The target was a sulfur relay protein of the TusE/DsrC/DsvC family from Thiofilum, and the chain shown may be only one domain of it. Proteins of this family help pass sulfur from one protein to another.

Target sequence: MPSILQTVKRDNEGYLLNPDDWSETLMEQLATEQALVLSAEQRSIVLFIREYYEANATVPEARKLLKYMREQWGEDKGTRKYLYQLFPHGYAQQACKMAGMRKPLKLMLDV

The binder was a minibinder of three helices with a short loop in front of the first. The design that opened the work was:

Starting sequence: NLFGPNSPYYYYLRLKRLLHRYRPLLRRLRRLIRFLSRRAQRRIIKRFLRRLARRRYGYYGPDEPIDDVVDEFEDDD

Here is the predicted structure of the unmutated complex.
Amino acid sequence: MPSILQTVKRDNEGYLLNPDDWSETLMEQLATEQALVLSAEQRSIVLFIREYYEANATVPEARKLLKYMREQWGEDKGTRKYLYQLFPHGYAQQACKMAGMRKPLKLMLDV
Amino acid sequence: NLFGPNSPYYYYLRLKRLLHRYRPLLRRLRRLIRFLSRRAQRRIIKRFLRRLARRRYGYYGPDEPIDDVVDEFEDDD
Repeated sequence: MPSILQTVKRDNEGYLLNPDDWSETLMEQLATEQALVLSAEQRSIVLFIREYYEANATVPEARKLLKYMREQWGEDKGTRKYLYQLFPHGYAQQACKMAGMRKPLKLMLDV
Repeated sequence: NLFGPNSPYYYYLRLKRLLHRYRPLLRRLRRLIRFLSRRAQRRIIKRFLRRLARRRYGYYGPDEPIDDVVDEFEDDD
């Protein structure tokens, strides 16, 4: 299947510049770029972030994501530890990127 | 290893230990800089934690664990 990653505008770290370019096909290609085939739980998190953005015009804070995880899989799996198990390099550069978000403002201020 | 000594999660745990150890100083710092924007306050606190971690553990870790620990500090205070 042809890659659509080369047809969308991205920043130098690979985040979409326009979140409206996102699709589920693009989500899978972004995951493959990070050598990842999304599990059901990983996919659920990426889609939660996307649905939250489409409903609220904002990226959910990690606290809201952790609450979603608790509601879906129980207290044991609604933790920072479990989130790091699912996205070892961090949920922003993995899950938020795969959900088609721009780079979060808090990471841009780190420099 | 997902939880090895160089992993982002291990660095997060080390940063949490530093946060707890230096919480009174960080709270005082936050009060002194509360006139600044939230963005500026976060930058100062992140730099402080990053320097402590380097001095204590000998390396700079990835950025996301620092952001996670600062989020928790802001939520608790």

Every structure and every outcome described here was computed by a prediction model, and none was measured.

The site on the target combined helix residues R63, R80, K81, Y84, Q85, Y91, A92, Q93, L105, K106 and L107 with loop residues P88, H89, G90, L109, D110 and V111. It was therefore rich in positive charge, with one prominent aromatic ring at Y84 and a greasy stretch near the end of the chain. In the starting model, the binder's F3, P8, Y9 and Y12 lay against the target's K81, Y84, Q85 and R80. Helix 2 placed K46 and R50 by the target's D110, and R39 by L109. Helix 3 supplied acids: E64 reached the backbone of the target's Y91, A92 and Q93, D68 and E72 paired with R80, and D75 paired with R63. In each round below, mutations were made on the parent, meaning the best design up to that point.

The first round made Y12->S + R39->L + E72->Y. The combination is expected to reduce affinity by a large margin, so the starting design remained the parent. Y12, on helix 1, had rested on the target's R80 and Y84; R39, on helix 2, had touched L109; and E72, on helix 3, had formed a salt bridge with R80. The model could not place the variant reliably, so its new contacts can't be read. A likely factor is that two side chains facing R80 changed together, one losing its ring and the other its negative charge.

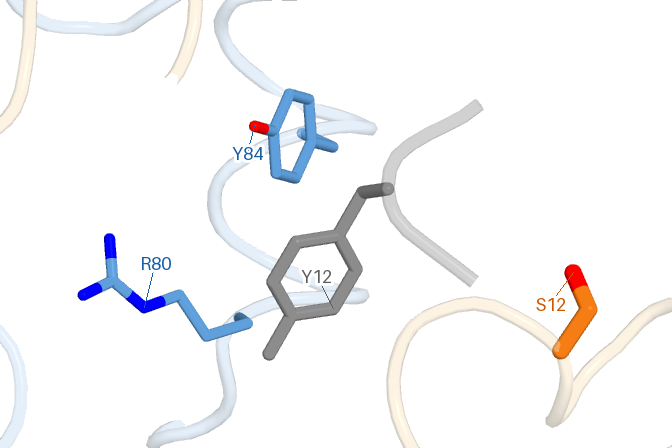
Y12->S near the target's R80 and Y84, with the old side chain in gray, the new one in orange and the target's residues in blue, the variant being laid onto the earlier design's pose. Only one of the repeated predictions is pictured each time, with dashes for its possible hydrogen bonds; the text goes by what most predictions agree on, which may be fewer bonds.

The second round took the starting design again and made F3->Y + R50->K + D75->E. The modelled interaction got weaker, and the parent was kept. F3, in the front loop, had packed against the target's K81 and Q85, while R50 on helix 2 paired with D110 and D75 on helix 3 paired with R63. All three mutations were mild, and both charged positions kept their sign, so lost charge cannot be the reason. Small differences in size may have mattered, but without a trustworthy pose the contacts don't settle it.

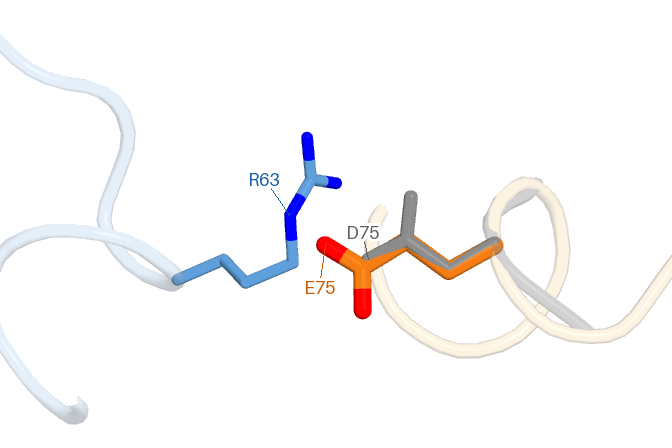
D75->E beside the target's R63, with the variant laid onto the earlier design's pose.

Round three combined I33->F + E72->D + F73->W. This set is expected to enhance affinity, and all three mutations were carried into a new parent. I33, on helix 1, and F73, on helix 3, had no steady contact with the target before or after the change. At position 72 the shorter acid kept the salt bridge to the target's R80. The listed contacts therefore don't account for the gain. They show only that aspartate could do glutamate's job here.

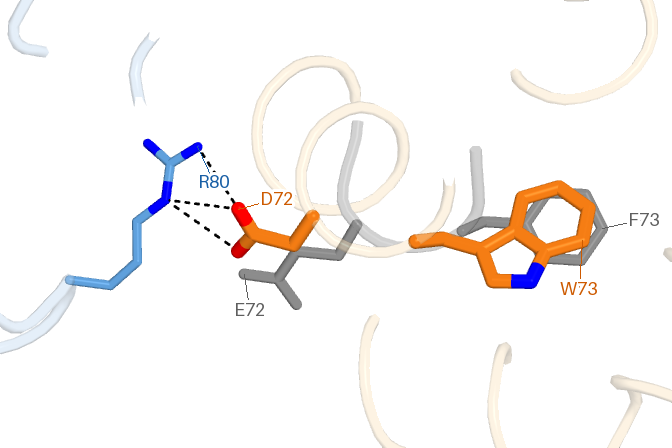
E72->D and F73->W on helix 3, with the target's R80.

On that parent, the fourth round made R47->L + E64->N + D68->S. The prediction was a large loss of affinity, and none of the three was kept. R47, on helix 2, had only brushed the target's V111. The other two, on helix 3, did much more: E64 packed on G90, A92 and L107 and hydrogen-bonded to the backbone of Y91, A92 and Q93, while D68 packed on R80, formed a salt bridge with it and hydrogen-bonded to Y84. The variant had no dependable placement. Taking two negative charges away from a basic site probably hurt, though the round can't divide the blame.

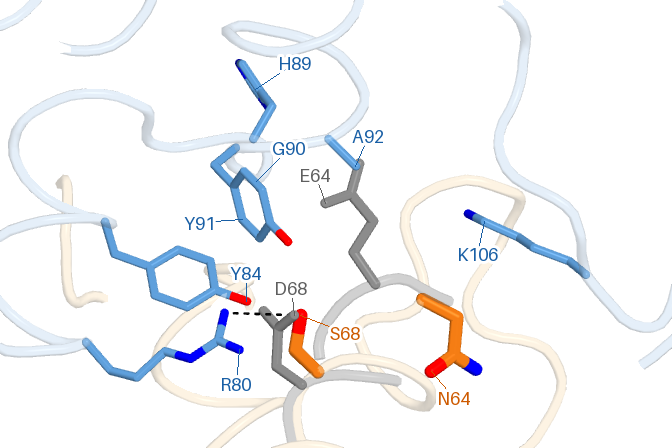
E64->N and D68->S near the target's R80, Y84, H89, G90, Y91, A92 and K106.

The fifth round tested R47->E + E64->N, leaving D68 alone. The modelled interaction again got weaker, though by less than in the round before, and the parent stood. E47 had no steady contact. N64 kept one hydrogen bond, to the backbone of the target's H89, in place of the packing and the three backbone bonds that E64 had made. The smaller, uncharged side chain seems a poor stand-in for glutamate, with the caveat that position 47 changed sign in the same round.

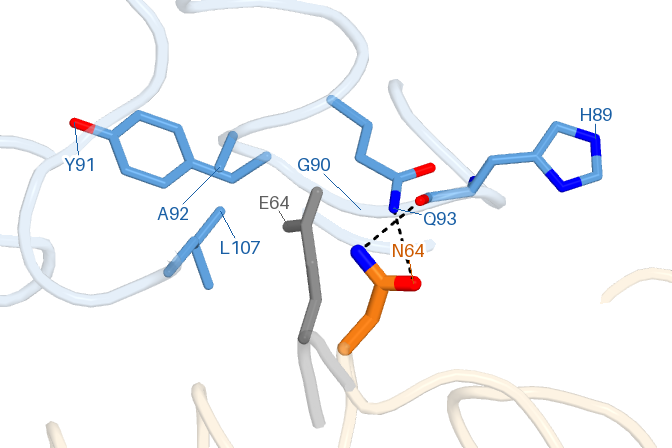
E64->N near the target's H89, G90, Y91, A92, Q93 and L107.

Next came D68->W + D72->K, both on helix 3. Affinity is expected to fall sharply, and both mutations were dropped. In the parent, these two acids each held a salt bridge with the target's R80, and D68 also bonded to Y84. The model gave no reliable pose for the variant. The pair removed both negative charges facing R80 and added a positive one, so repulsion is a reasonable inference.

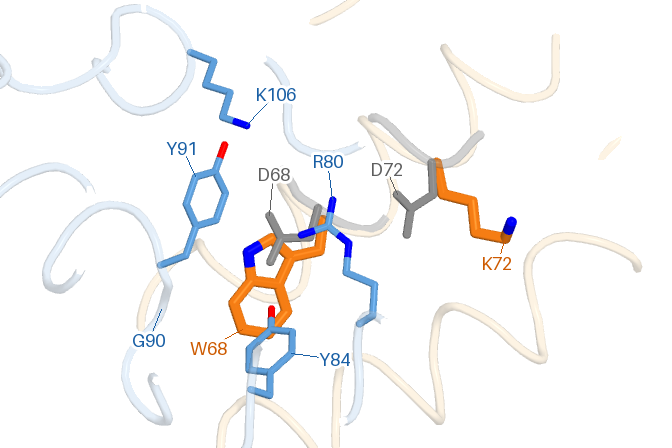
D68->W and D72->K near the target's R80, Y84, G90, Y91 and K106, with the variant laid onto the earlier design's pose.

Round seven made Y9->E + R39->F, on helices 1 and 2. It too came out much weaker in the model, leaving the parent unchanged. Y9 had packed on the target's K81 and Y84; E9 kept only Y84. R39 had lightly touched L105 and M108, and F39 held nothing steadily. The front loop also let go, with L2 leaving P88 and F3 leaving K81 and Q85. New contacts appeared elsewhere, including a salt bridge from D67 to K106, but did not make up the difference. Losing the aromatic ring at position 9 may be part of the cause.

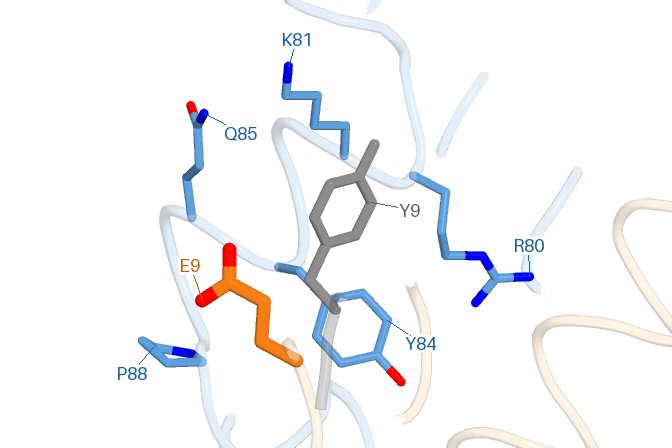
Y9->E near the target's R80, K81, Y84, Q85 and P88.

In the eighth round the mutations were D63->M + E64->G, neighbors on helix 3. The pair is expected to reduce affinity, and the parent was retained. D63 had made no steady contact, whereas M63 lightly touched the target's L107 and D110. G64 was left with only a faint contact to Y84, giving up all of E64's packing and its backbone hydrogen bonds. Glycine has no side chain to replace them, which is the likeliest reason for the loss, though M63 can't be cleared or blamed separately.

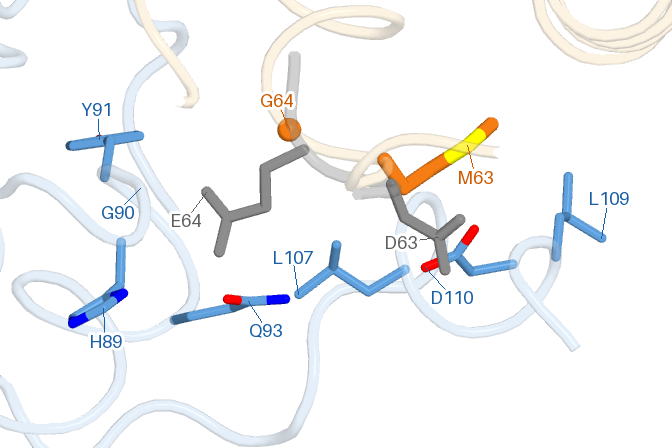
D63->M and E64->G near the target's H89, G90, Y91, Q93, L107, L109 and D110.

The ninth round introduced three positive charges with L2->K + Y9->K + D71->R. The predicted interaction weakened, and the parent was unchanged. L2 had packed on the target's P88; K2 instead used its backbone to bond with H89. K9 packed on Y84 and P88 and formed a backbone-to-backbone bond with P88, but the contact with K81 was gone. D71, on helix 3, had formed a salt bridge with K106, while R71 sat close to both R63 and K106. The whole pose shifted, so no single cause stands out, but like charges meeting at position 71 fit the result.

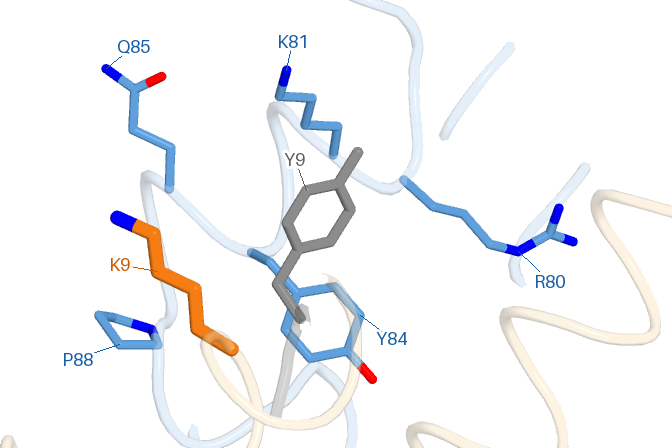
Y9->K near the target's R80, K81, Y84, Q85 and P88.

Y12->H + D75->N made up the tenth round. A large drop in affinity is predicted, and both were set aside. H12 still packed on the target's R80 but no longer on Y84. N75 still packed on R63 and hydrogen-bonded to it, but the salt bridge was gone. Elsewhere, D67 lost its contact with L107. Asparagine is close to aspartate in size but carries no charge, so the missing charge at 75 may have contributed, alongside the weaker hold on Y84.

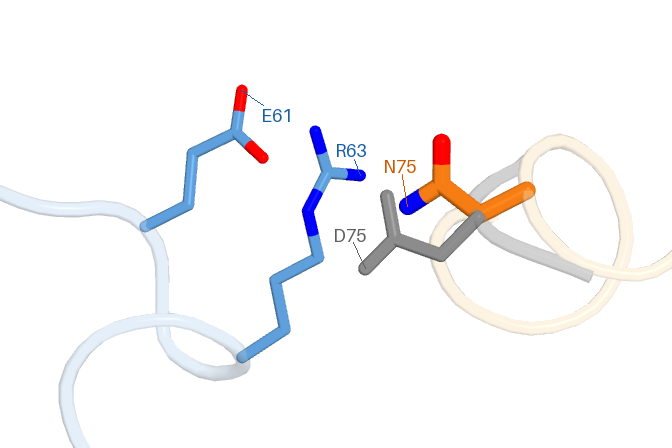
D75->N near the target's E61 and R63.

The eleventh round made R39->H + P65->M + D72->A. The modelled interaction became far weaker, and the parent carried on as before. R39 and P65 had been marginal, the first lightly touching the target's L105 and M108 and the second Y84. D72 was the one with a firm role, its salt bridge to R80, and alanine can't form one. That is the plainest candidate for the loss, but the model offered no settled pose to confirm it.

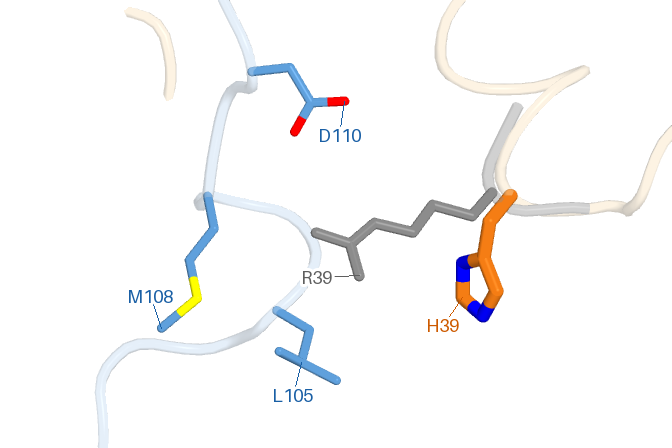
R39->H near the target's L105, M108 and D110, with the variant laid onto the earlier design's pose.

Round twelve was G4->S + L18->V + P65->A. Despite how modest these mutations look, affinity is expected to drop by a large margin, and the parent was kept. Neither G4 nor L18 touched the target steadily before or after, and A65 kept the same light contact with Y84 as P65. L2 moved from P88 to K81, Y84 and Q85, F3 lost Q85, and E64 lost its bond to the backbone of A92. Those shifts are small beside the size of the predicted loss, so the contacts leave it largely unexplained.

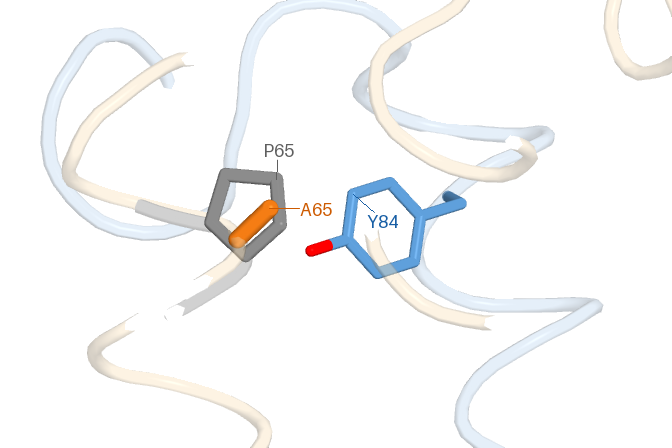
P65->A beside the target's Y84.

The thirteenth round tried F3->W + R47->K + E64->A. It was predicted to bind less well, so the parent stayed in place. W3 kept K81 but lost Y84 and Q85, and K47 no longer reached V111. A64 made only light contact with Y84, H89 and G90, without any of E64's hydrogen bonds. Alanine's side chain is small and nonpolar, so it cannot bond as glutamate did; this probably weighed on the result, along with whatever W3 cost.

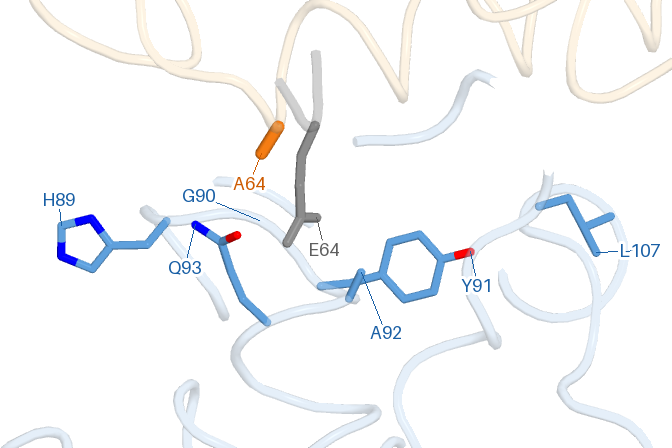
E64->A near the target's H89, G90, Y91, A92, Q93 and L107.

Round fourteen put larger or greasier groups in with F3->I + P8->Y + E64->F. The interaction is expected to be much weaker, and nothing was carried forward. F3 had packed on the target's K81, Y84 and Q85, P8 on Y84, and E64 in its usual place around G90 to Q93. No reliable arrangement emerged for the variant. Phenylalanine fills space but has no polar group with which to bond the backbone there, a likely handicap, though the two changes near Y84 are equally open to suspicion.

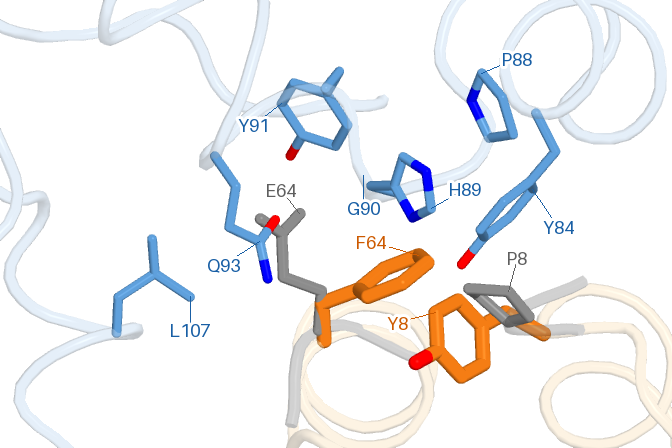
P8->Y and E64->F near the target's Y84, P88, H89, G90, Y91, Q93 and L107.

In round fifteen, H20->R + D63->F + D67->S were made together. The modelled interaction got stronger, and all three became part of the new parent. Position 20, on helix 1, had no steady contact either way. On helix 3, F63 now packed on the target's L107 and L109, where D63 had held nothing. S67 kept only a light touch on K106, having given up D67's packing on K106 and L107. A greasy ring meeting two leucines is a sensible source of the gain, but the other two mutations came with it.

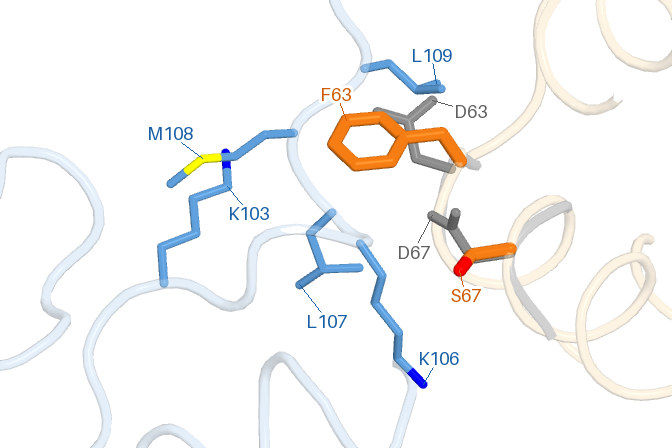
D63->F and D67->S near the target's K103, K106, L107, M108 and L109.

The sixteenth round, on this new parent, made F63->L + P65->K. Affinity is predicted to fall heavily, and the parent kept F63 and P65. L63 still packed on the target's L107 and L109. K65 even gained contacts, packing on Y84 and hydrogen-bonding to the backbone of H89. Against that, D75 lost its salt bridge with R63. That loss may have contributed, but it looks small beside the predicted drop.

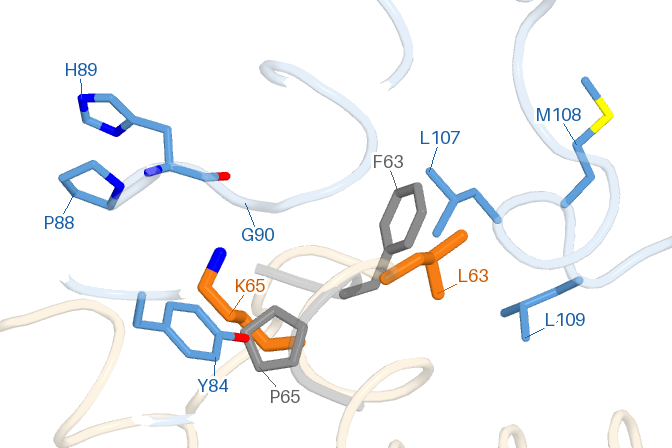
F63->L and P65->K near the target's Y84, P88, H89, G90, L107, M108 and L109.

Y9->M + E64->L + D75->G followed in round seventeen. The set is expected to cost a great deal of affinity, and the parent did not change. Y9 had packed on the target's K81 and Y84, E64 had bonded to the backbone of Y91, A92 and Q93 and also to the side chain of Q93, and D75 had paired with R63. The model found no trustworthy pose. The round removed one aromatic ring and two negative charges, all from contacting positions, which makes a loss unsurprising without showing which mattered most.

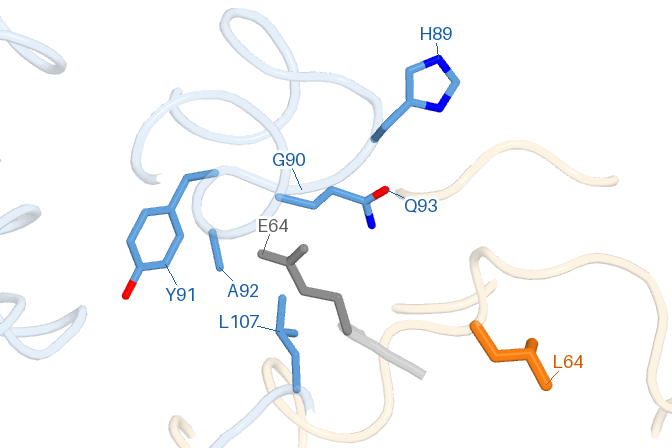
E64->L near the target's H89, G90, Y91, A92, Q93 and L107, with the variant laid onto the earlier design's pose.

The eighteenth round made Y9->Q + Y12->F + R50->Y. Once more the modelled interaction was far weaker, and the parent was retained. Y9 had packed on K81 and Y84, and Y12 on R80 and Y84, while R50 by now only grazed L109. F12 kept a ring and lost just the hydroxyl, whereas Q9 lost its ring altogether. That makes Q9 a plausible contributor, but the variant's position was too uncertain to test the idea.

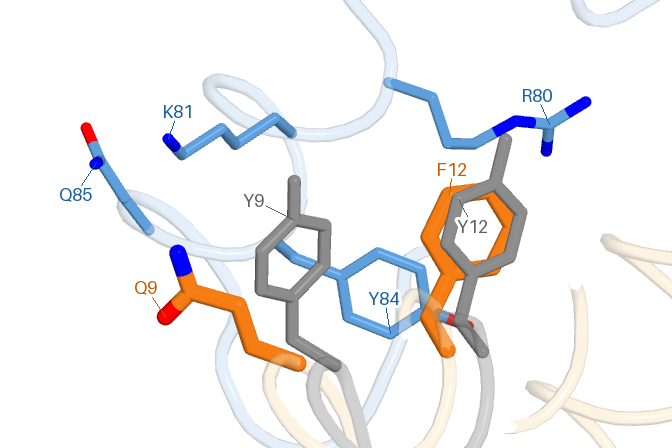
Y9->Q and Y12->F near the target's R80, K81, Y84 and Q85.

Round nineteen made F63->L + I66->M, both on helix 3. The pair is expected to enhance affinity, and both mutations were adopted. L63 kept its packing on the target's L109 but lost L107, and position 66 had no steady contact before or after. The contacts thus offer no clear reason for the improvement. Since F63->L had also appeared beside P65->K in a much weaker variant, its effect evidently depended on its company or was outweighed by it.

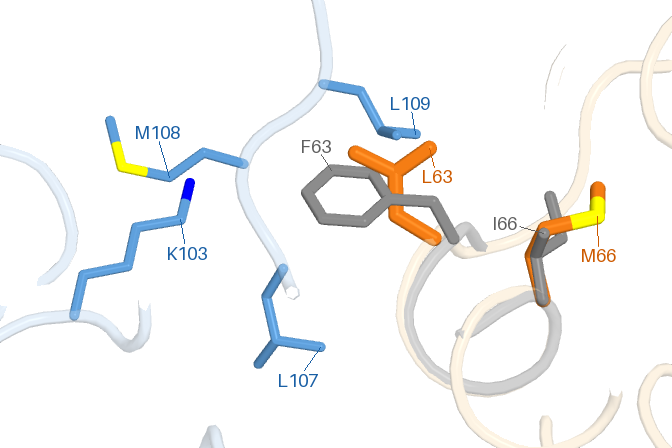
F63->L and I66->M near the target's K103, L107, M108 and L109.

That last parent was the best design overall, and is predicted to bind far more strongly than the starting one. It differed by H20->R, I33->F, D63->L, I66->M, D67->S, E72->D and F73->W.

Final sequence: NLFGPNSPYYYYLRLKRLLRRYRPLLRRLRRLFRFLSRRAQRRIIKRFLRRLARRRYGYYGPLEPMSDVVDDWEDDD

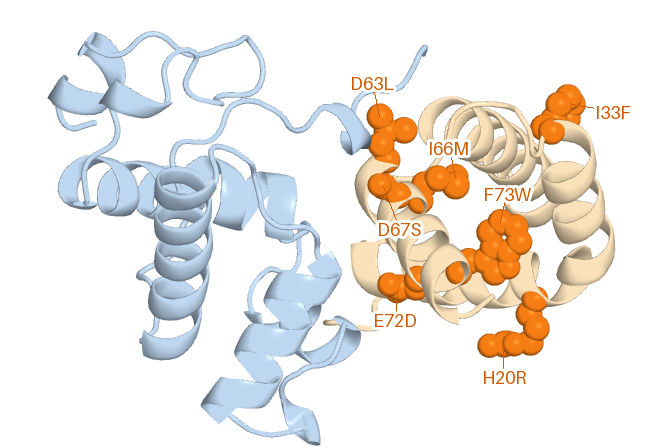
The whole final complex, with the target in pale blue, the binder in pale orange and the side chains that differ from the start as orange spheres.

What the predictions favor for this target is an acidic third helix laid against its basic residues. D68 and D72 both faced the target's R80, D71 faced K106 and D75 faced R63. Position 72 accepted either acid, but tyrosine, lysine and alanine there all came in weaker variants. At 75, even glutamate appeared in a weaker design, so aspartate is the safer choice. Adding positive charge to this face is best avoided.

E64 deserves the most protection. Asparagine, glycine, alanine, phenylalanine and leucine were all tried there, and every design carrying one was predicted to be weaker. Other mutations were always present, but the pattern agrees with a need for a side chain that can both pack and hydrogen-bond to the backbone of Y91, A92 and Q93.

On helix 1, the predictions favor keeping tyrosine at 9 and 12, against K81, Y84 and R80. None of the replacements at either position appeared in a stronger design, including the conservative Y12->F. F3 in the front loop is also best left alone, since tyrosine, tryptophan and isoleucine all came with losses.

The clearest opening for a greasy side chain was position 63, facing L107 and L109. Phenylalanine and then leucine featured in stronger designs, while methionine beside E64->G did not. P65 touched the target only lightly, yet methionine, alanine and lysine there all came with large predicted losses, so it too is better left as proline. The gains that came with changes at 20, 33, 66 and 73, which made no steady contact, remain unexplained; those residues are worth keeping, but not yet worth turning into a rule.